# Mutating a nanobody against a Tdi1 domain protein

The site on the T6SS immunity protein Tdi1 C-terminal domain-containing protein mixes acidic side chains with nonpolar patches across strands and loops. A binder must cover the nonpolar surface without stranding charged groups away from water. The binder here is a 112-residue nanobody, numbered sequentially along its chain. All structures and binding outcomes are computational estimates, and none has been measured.

Target sequence: MTRTIGIDFSFTHPVDVSDTVHTLIKGGMTPLCDGALLYLIDEDGLFNWQKTSPSTLAEVLTEMGNRRWADRTVGMSLLFPGAERDFGGDLLFHPGRTCLSYAITINAKRLPNSIFCDMGWYLQRLVPSLEPLGLSEVETQDSP

Starting nanobody, the first running best: EVQLVESGGGLVQAGGSLRLSCVASGITSGLGRAAWYRQPPGNERDWVATIISRKIKEADSVKGRFTVSRDNAKNTLYLQMNSLEPEDTATYYCWDFWRRIWGQGTLVTVSS

Predicted complex (target, then binder):
Amino acid sequence: MTRTIGIDFSFTHPVDVSDTVHTLIKGGMTPLCDGALLYLIDEDGLFNWQKTSPSTLAEVLTEMGNRRWADRTVGMSLLFPGAERDFGGDLLFHPGRTCLSYAITINAKRLPNSIFCDMGWYLQRLVPSLEPLGLSEVETQDSP
Amino acid sequence: EVQLVESGGGLVQAGGSLRLSCVASGITSGLGRAAWYRQPPGNERDWVATIISRKIKEADSVKGRFTVSRDNAKNTLYLQMNSLEPEDTATYYCWDFWRRIWGQGTLVTVSS
């Protein structure tokens, strides 16, 4: 059974989708997953993720931020480059845009000799990027 | 395997109330990132409410009438629906964001 690992971020005001993703990329993350962008615009409520060319990043982020999706979930897979393999998972922007979730689903970085995630590693890199956007709460989960 | 099972739907007169339940089985961590959606007959699934950890957000169309809650000891998500209107008629589904699973749905019919 795969562990459930991730982080919820709450903000004092709605965040901009494009600004948030660009801020995280500037902070060292990559949107490239095996040469493609993986993203979600949940227009029909079926949560079908989509795959597209990296050259369309700006167009994808603009559409994810379109106000017609304001009460839908949007998301993008974002990874940290690794020496041997990239690791990370999915960033979700929930309706209202004051709560984001980062699901750590790919090659989770673990504490030495442990099944638990090295959550401090992720927080040290994510919080500084998100705090200027109005970050007010952080909650982590690492459970069976 | 993880499964979500909704219950509590039925026929109710306008102005009435129902409480829906979504029970998660096969997990020990509970429903930390979940939502209620509804699908009116012949339409797409519409967002009703989201609960992320302790934060709840409701769609404008149900704000003040519907309340989401969670009982982690029972791995159960609830939707309390008050002041029901015929436009609330739909199949209601719960969704688990991280596991990407839906329940089977429970039908709510609001008669005038």

Round 1. Ser29Phe alters a CDR1 residue at the interface margin. In CDR2, Ile52Thr replaces a side chain resting on target Asp8 and His94, and Ser53Ile one hydrogen-bonded to target Glu139. If the binder takes on these mutations, its predicted engagement is severely impaired. No reliable complex emerges, so the cause is unresolved.

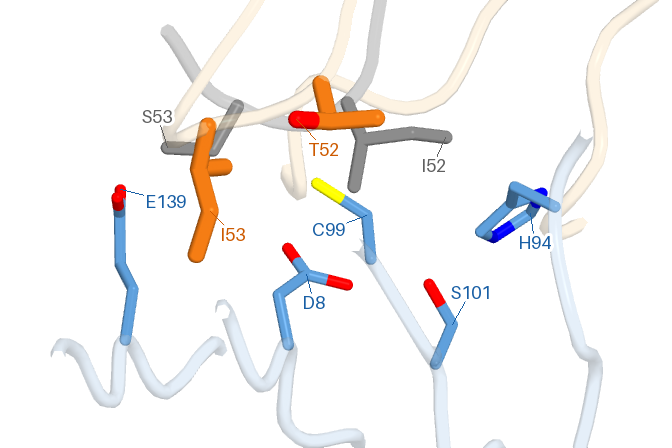
Ser53Ile and Ile52Thr, overlaid on the earlier pose near target Asp8, His94 and Glu139, with old side chains gray, new ones orange and target residues blue. In every panel, a dashed line is a polar contact in that particular model; the text counts only contacts that most of the models share.

Round 2. Thr50Val changes a CDR2 residue grazing target Pro95, and Ile52Met lengthens the side chain against target Asp8 and His94. Owing to this pair, the modelled complex weakens. Val50 meets target His94 and Pro95, and Met52 additionally reaches target Cys99, but contacts elsewhere lapse, possibly offsetting these gains.

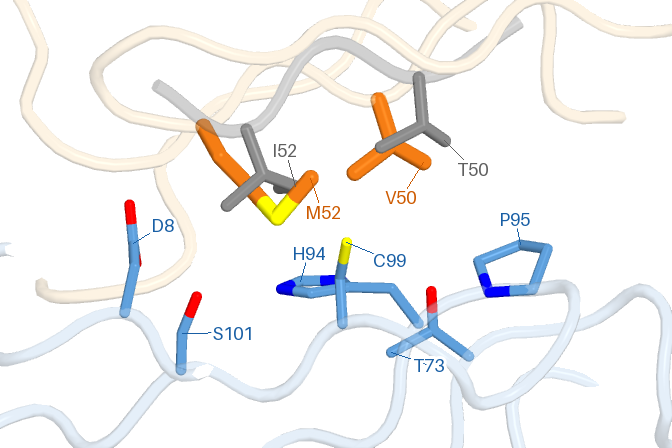
Ile52Met and Thr50Val near target Asp8, His94, Pro95 and Cys99.

Round 3. Ile52Thr, at target Asp8 and His94, accompanies Arg100Tyr in CDR3, where the arginine lies against target Trp49 and forms a salt bridge with Asp90. This variant loses much of its predicted affinity. Its placement is uncertain, though lost charge pairing and added polarity at binder position 52 are both plausible causes.

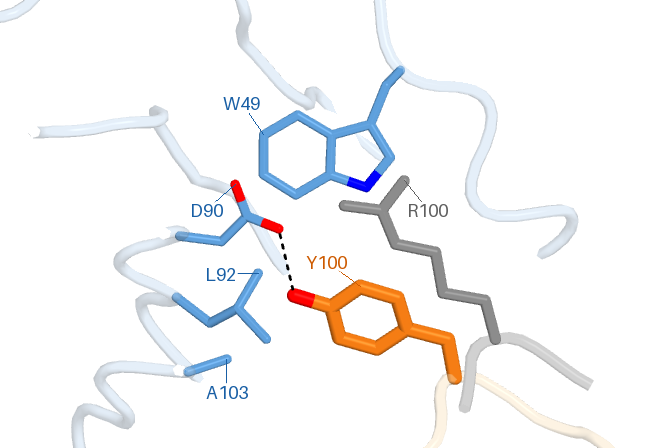
Arg100Tyr near target Trp49, Asp90 and Leu92.

Round 4. Ser29Ala and Thr50Val alter marginal contacts, while Phe97Val removes a CDR3 ring nestled among target Phe47, Thr73, Leu92 and His94. With these mutations, engagement is expected to fall sharply. Ala29 and Val50 remain marginal, and Val97 only brushes target Leu92 and His94, suggesting that it underfills the patch.

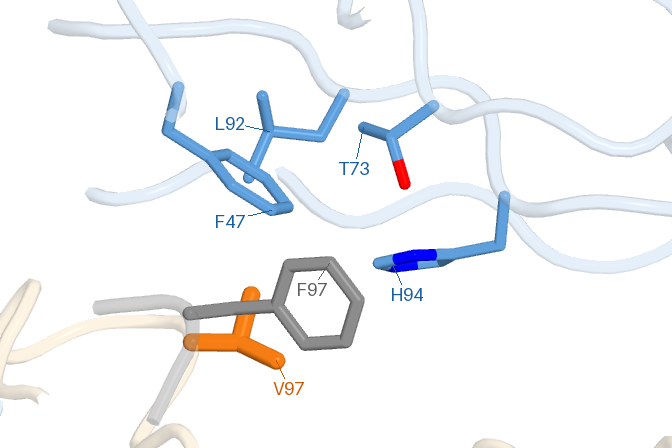
Phe97Val among target Phe47, Thr73, Leu92 and His94.

Round 5. Thr28Ser trims a CDR1 residue skimming target Pro144, and Arg100Lys changes the cation at target Trp49 and Asp90. The modelled complex stays about as stable as before, and the running best is unchanged. Ser28 remains peripheral, while Lys100 leaves target Trp49 but keeps the salt bridge, which may matter more.

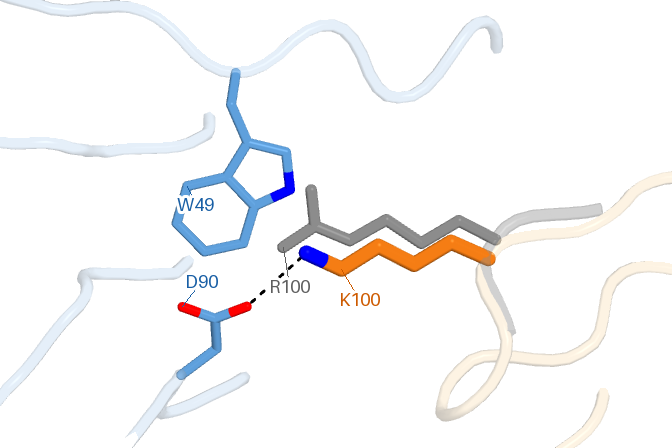
Arg100Lys beside target Trp49 and Asp90.

Round 6. Arg33Tyr removes a CDR1 salt bridge to target Asp8 and a hydrogen bond to Gln141, and Lys55His replaces a CDR2 partner of target Cys99 and Glu137. Trp98Asp removes a CDR3 ring covering target Thr4, Ile5, Gly6, Ala103 and Gln141. The variant's predicted affinity drops steeply, and it finds no dependable pose. Trading positive charge for negative probably suits this acidic surface poorly.

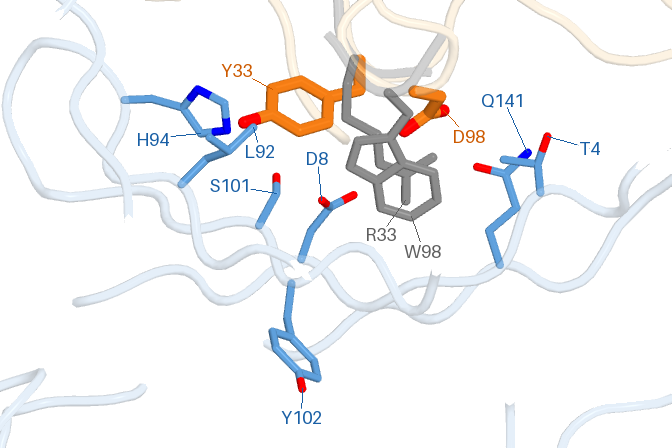
Trp98Asp and Arg33Tyr, overlaid on the earlier pose near target Thr4, Asp8 and Gln141.

Round 7. Lys55His again replaces the salt bridge to target Glu137, now with Phe97Ser at the patch around target Phe47 and Leu92. If the binder adopts both, its engagement will likely be impaired. His55 hydrogen-bonds to target Ser10 and Glu137, but Ser97 scarcely reaches the patch. The new bonds apparently cannot repay the lost ring and charge.

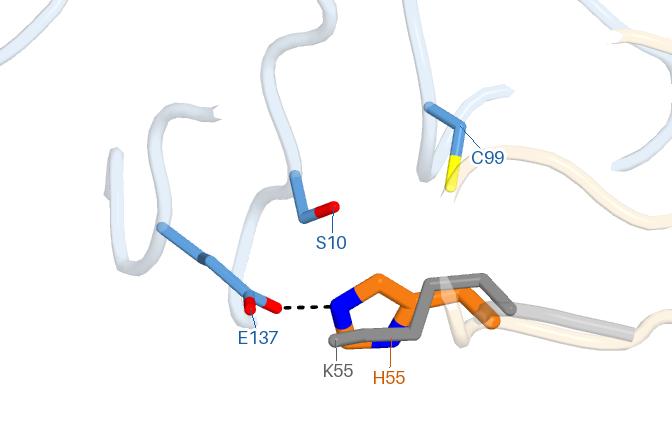
Lys55His near target Ser10, Cys99 and Glu137.

Round 8. Ile52Gln puts an amide against target Asp8 and His94, and Arg54Gly removes CDR2 salt bridges to target Glu137 and Glu139. Owing to these mutations, the predicted complex weakens greatly. No trustworthy arrangement results; lost nonpolar contact, lost charge and a looser loop could each contribute.

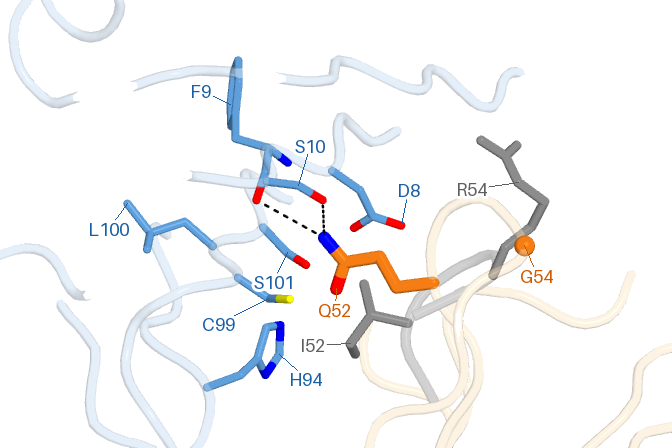
Ile52Gln and Arg54Gly near target Asp8, Ser10, His94 and Cys99.

Round 9. Ser53Arg replaces the hydrogen-bond partner of target Glu139, and Trp98Tyr changes the ring over target Thr4, Ile5, Gly6, Ala103 and Gln141. The variant gains predicted affinity and becomes the running best. Arg53 forms salt bridges with target Asp8 and Glu139 and hydrogen-bonds to Gln141. Tyr98 keeps much of the ring's footprint and bonds to the backbone of target Tyr102. Either the charge pairing or the hydroxyl could explain the gain.

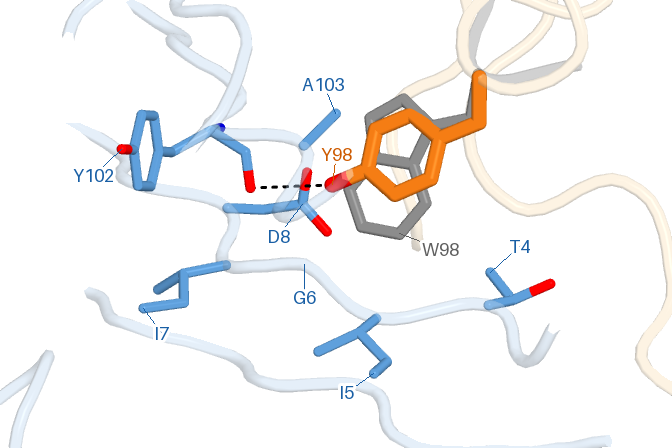
Trp98Tyr near target Thr4, Gly6, Tyr102 and Ala103.

Round 10. Phe97Ile and Tyr98Val replace the rings at the target's Phe47 patch and over its Thr4, Gly6 and Ala103. With both, engagement is expected to decline. Ile97 retains only target His94, and Val98 only target Ala103, suggesting that branched aliphatic groups cannot cover these surfaces.

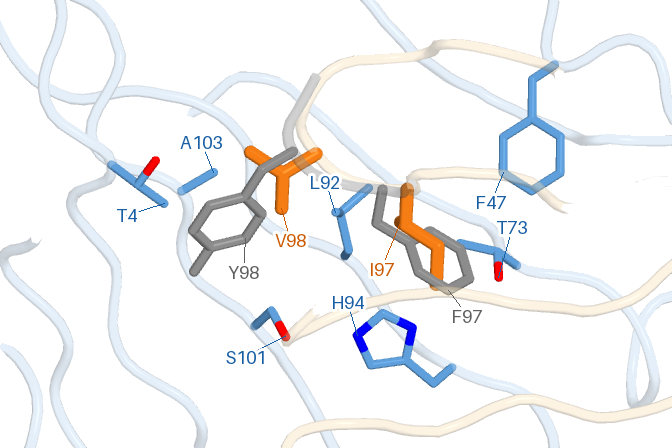
Tyr98Val and Phe97Ile near target Thr4, Phe47, His94 and Ala103.

Round 11. Lys57Met changes a CDR2 residue touching target Gly96, and Arg100Lys returns at target Trp49 and Asp90. Owing to this pair, the modelled complex strengthens, and both are carried forward. Met57 settles against target His94 and Cys99, while Lys100 keeps the arginine's partners. Since Arg100Lys appeared neutral in round 5, methionine packing is the likelier cause, although it is not tested alone.

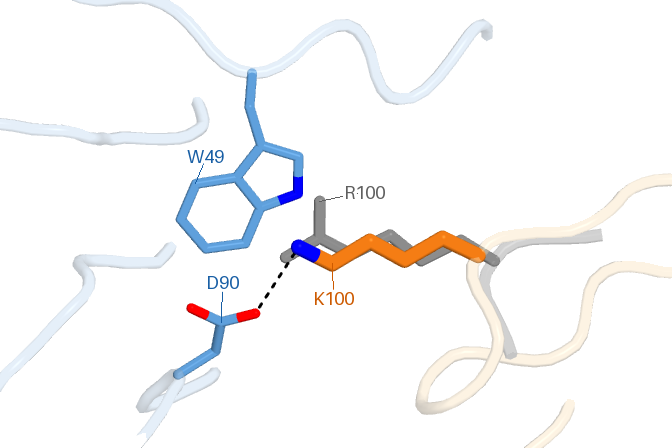
Arg100Lys with target Trp49 and Asp90.

Round 12. Trp95His and Phe97Leu shrink CDR3 residues that both contact target Phe47, with Phe97 also reaching target Thr73, Leu92 and His94. The variant loses predicted affinity. Both new residues still meet target Phe47, but Leu97 gives up the rest of the patch, so hydrophobicity alone seems insufficient.

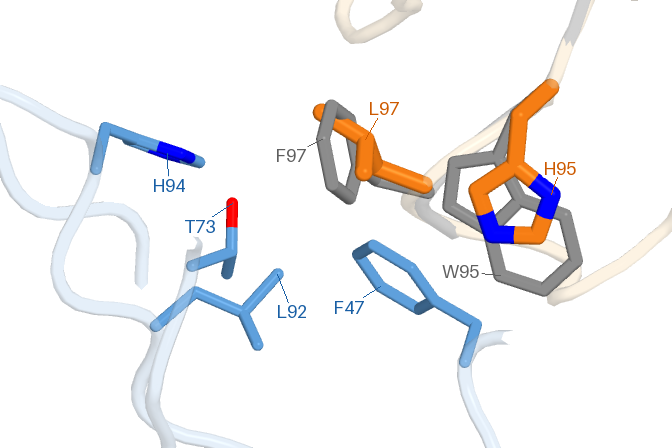
Phe97Leu and Trp95His near target Phe47, Thr73, Leu92 and His94.

Round 13. Ser29Gly alters a residue now hydrogen-bonded to target Thr4 and Pro144, and Arg33Val removes a partner of target Asp8 and Gln141. Ile52Val shortens the side chain against target Asp8, His94 and Cys99. If the binder takes these on, its engagement will likely be enhanced, and this design becomes the running best. Gly29 disengages, Val33 makes only glancing contact, and Val52 keeps the same neighbors. Binder Tyr98 exchanges its bond to target Tyr102 for bonds to Asp8 and the Ile7 backbone. The smaller residues may relieve crowding around target Asp8, which binder Arg53 still pairs with.

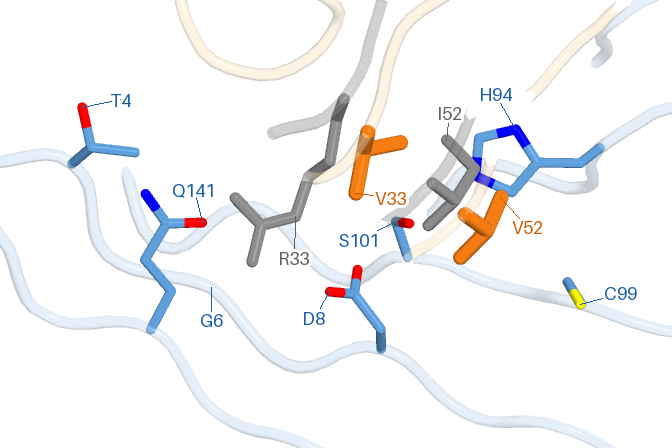
Ile52Val and Arg33Val near target Asp8, His94, Cys99 and Gln141.

Round 14. Val52Ile restores a carbon beside target Asp8, His94 and Cys99, and Tyr98Phe removes the hydroxyl that bonds to target Ile7 and Asp8. The computed complex weakens greatly. Ile52 has the same partners as valine, while Phe98 stays over target Thr4, Gly6 and Ala103 without the hydrogen bonds. The missing hydroxyl is the leading suspect, though renewed crowding is possible.

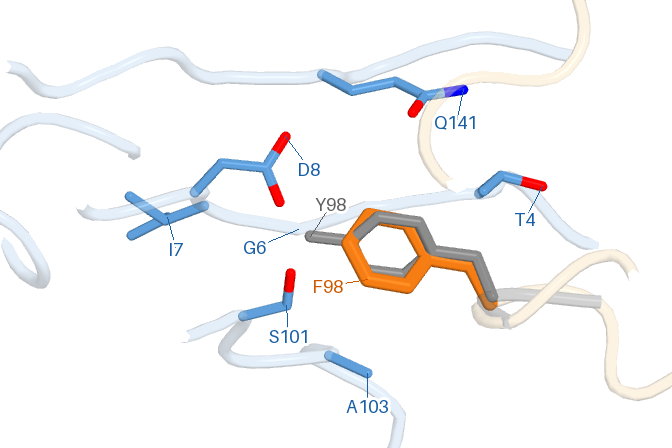
Tyr98Phe near target Gly6, Ile7, Asp8 and Ala103.

Round 15. Val33Ser changes a light contact near target Asp8, Arg53Pro removes the salt bridges to target Asp8 and Glu139, and Phe97Asn replaces the ring in the target's Phe47 patch. The variant loses a large share of its predicted affinity. Ser33 stays marginal, Pro53 touches the acids without balancing their charge, and Asn97 keeps only target His94. Electrostatics and packing probably both suffer.

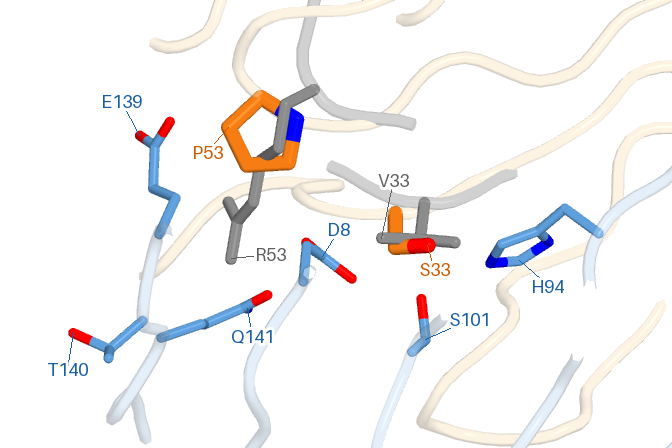
Arg53Pro and Val33Ser near target Asp8, Glu139 and Gln141.

Round 16. Arg53Ser removes the cation at target Asp8 and Glu139, Tyr98His changes the ring bonded to target Ile7 and Asp8, and Lys100Phe removes the partner of target Asp90. With these mutations, predicted engagement is severely impaired. Ser53 hydrogen-bonds to target Glu137 and Glu139, His98 keeps the bond to target Asp8 but not Ile7, and Phe100 rests on target Leu92. These neutral contacts appear to substitute poorly for salt bridges.

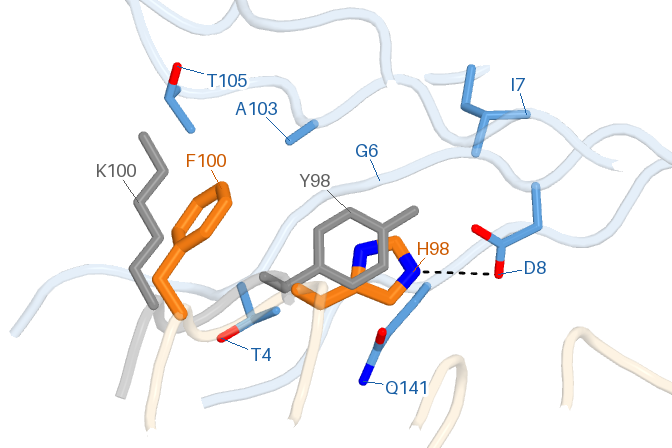
Tyr98His and Lys100Phe near target Gly6, Ile7, Asp8 and Ala103.

The best design overall comes from round 13 and carries Ser29Gly, Arg33Val, Ile52Val, Ser53Arg, Lys57Met, Trp98Tyr and Arg100Lys. It is predicted to bind far better than the start, with a confidently modelled interface.

Final sequence: EVQLVESGGGLVQAGGSLRLSCVASGITGGLGVAAWYRQPPGNERDWVATIVRRKIMEADSVKGRFTVSRDNAKNTLYLQMNSLEPEDTATYYCWDFYRKIWGQGTLVTVSS

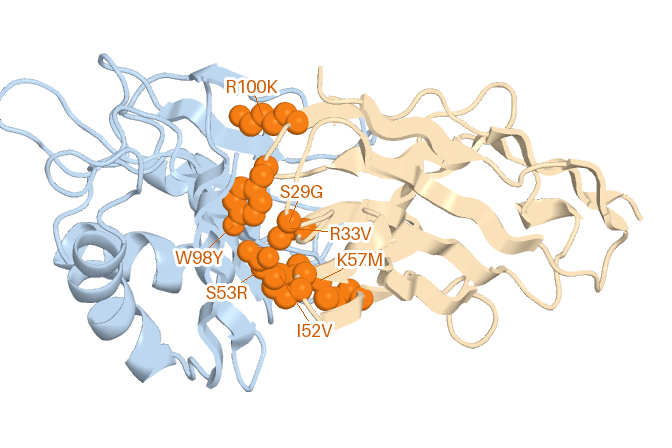
The final complex, with the target pale blue, the binder pale orange and side chains that differ from the start as orange spheres.

Because mutations always come in groups, individual preferences are inferred. The predictions favor neighboring aromatic residues in CDR3: Phe97 spanning target Phe47, Thr73, Leu92 and His94, and Tyr98 lying over the target's Gly6 strand with its hydroxyl at Ile7 and Asp8. Binder Trp95 and framework Tyr37 and Trp102 also surround target Phe47.

They also favor cations placed at specific target acids: binder Arg53 at Asp8 and Glu139, Lys55 at Glu137, and lysine or arginine at position 100 for Asp90. Nonpolar Val52 and Met57 suit target His94 and Cys99, and binder position 33 can be small and uncharged once Arg53 is present. The predictions argue against smaller residues at binder position 97, polar ones at 52, losing the Tyr98 hydroxyl, and removing a cation when no other covers its acid.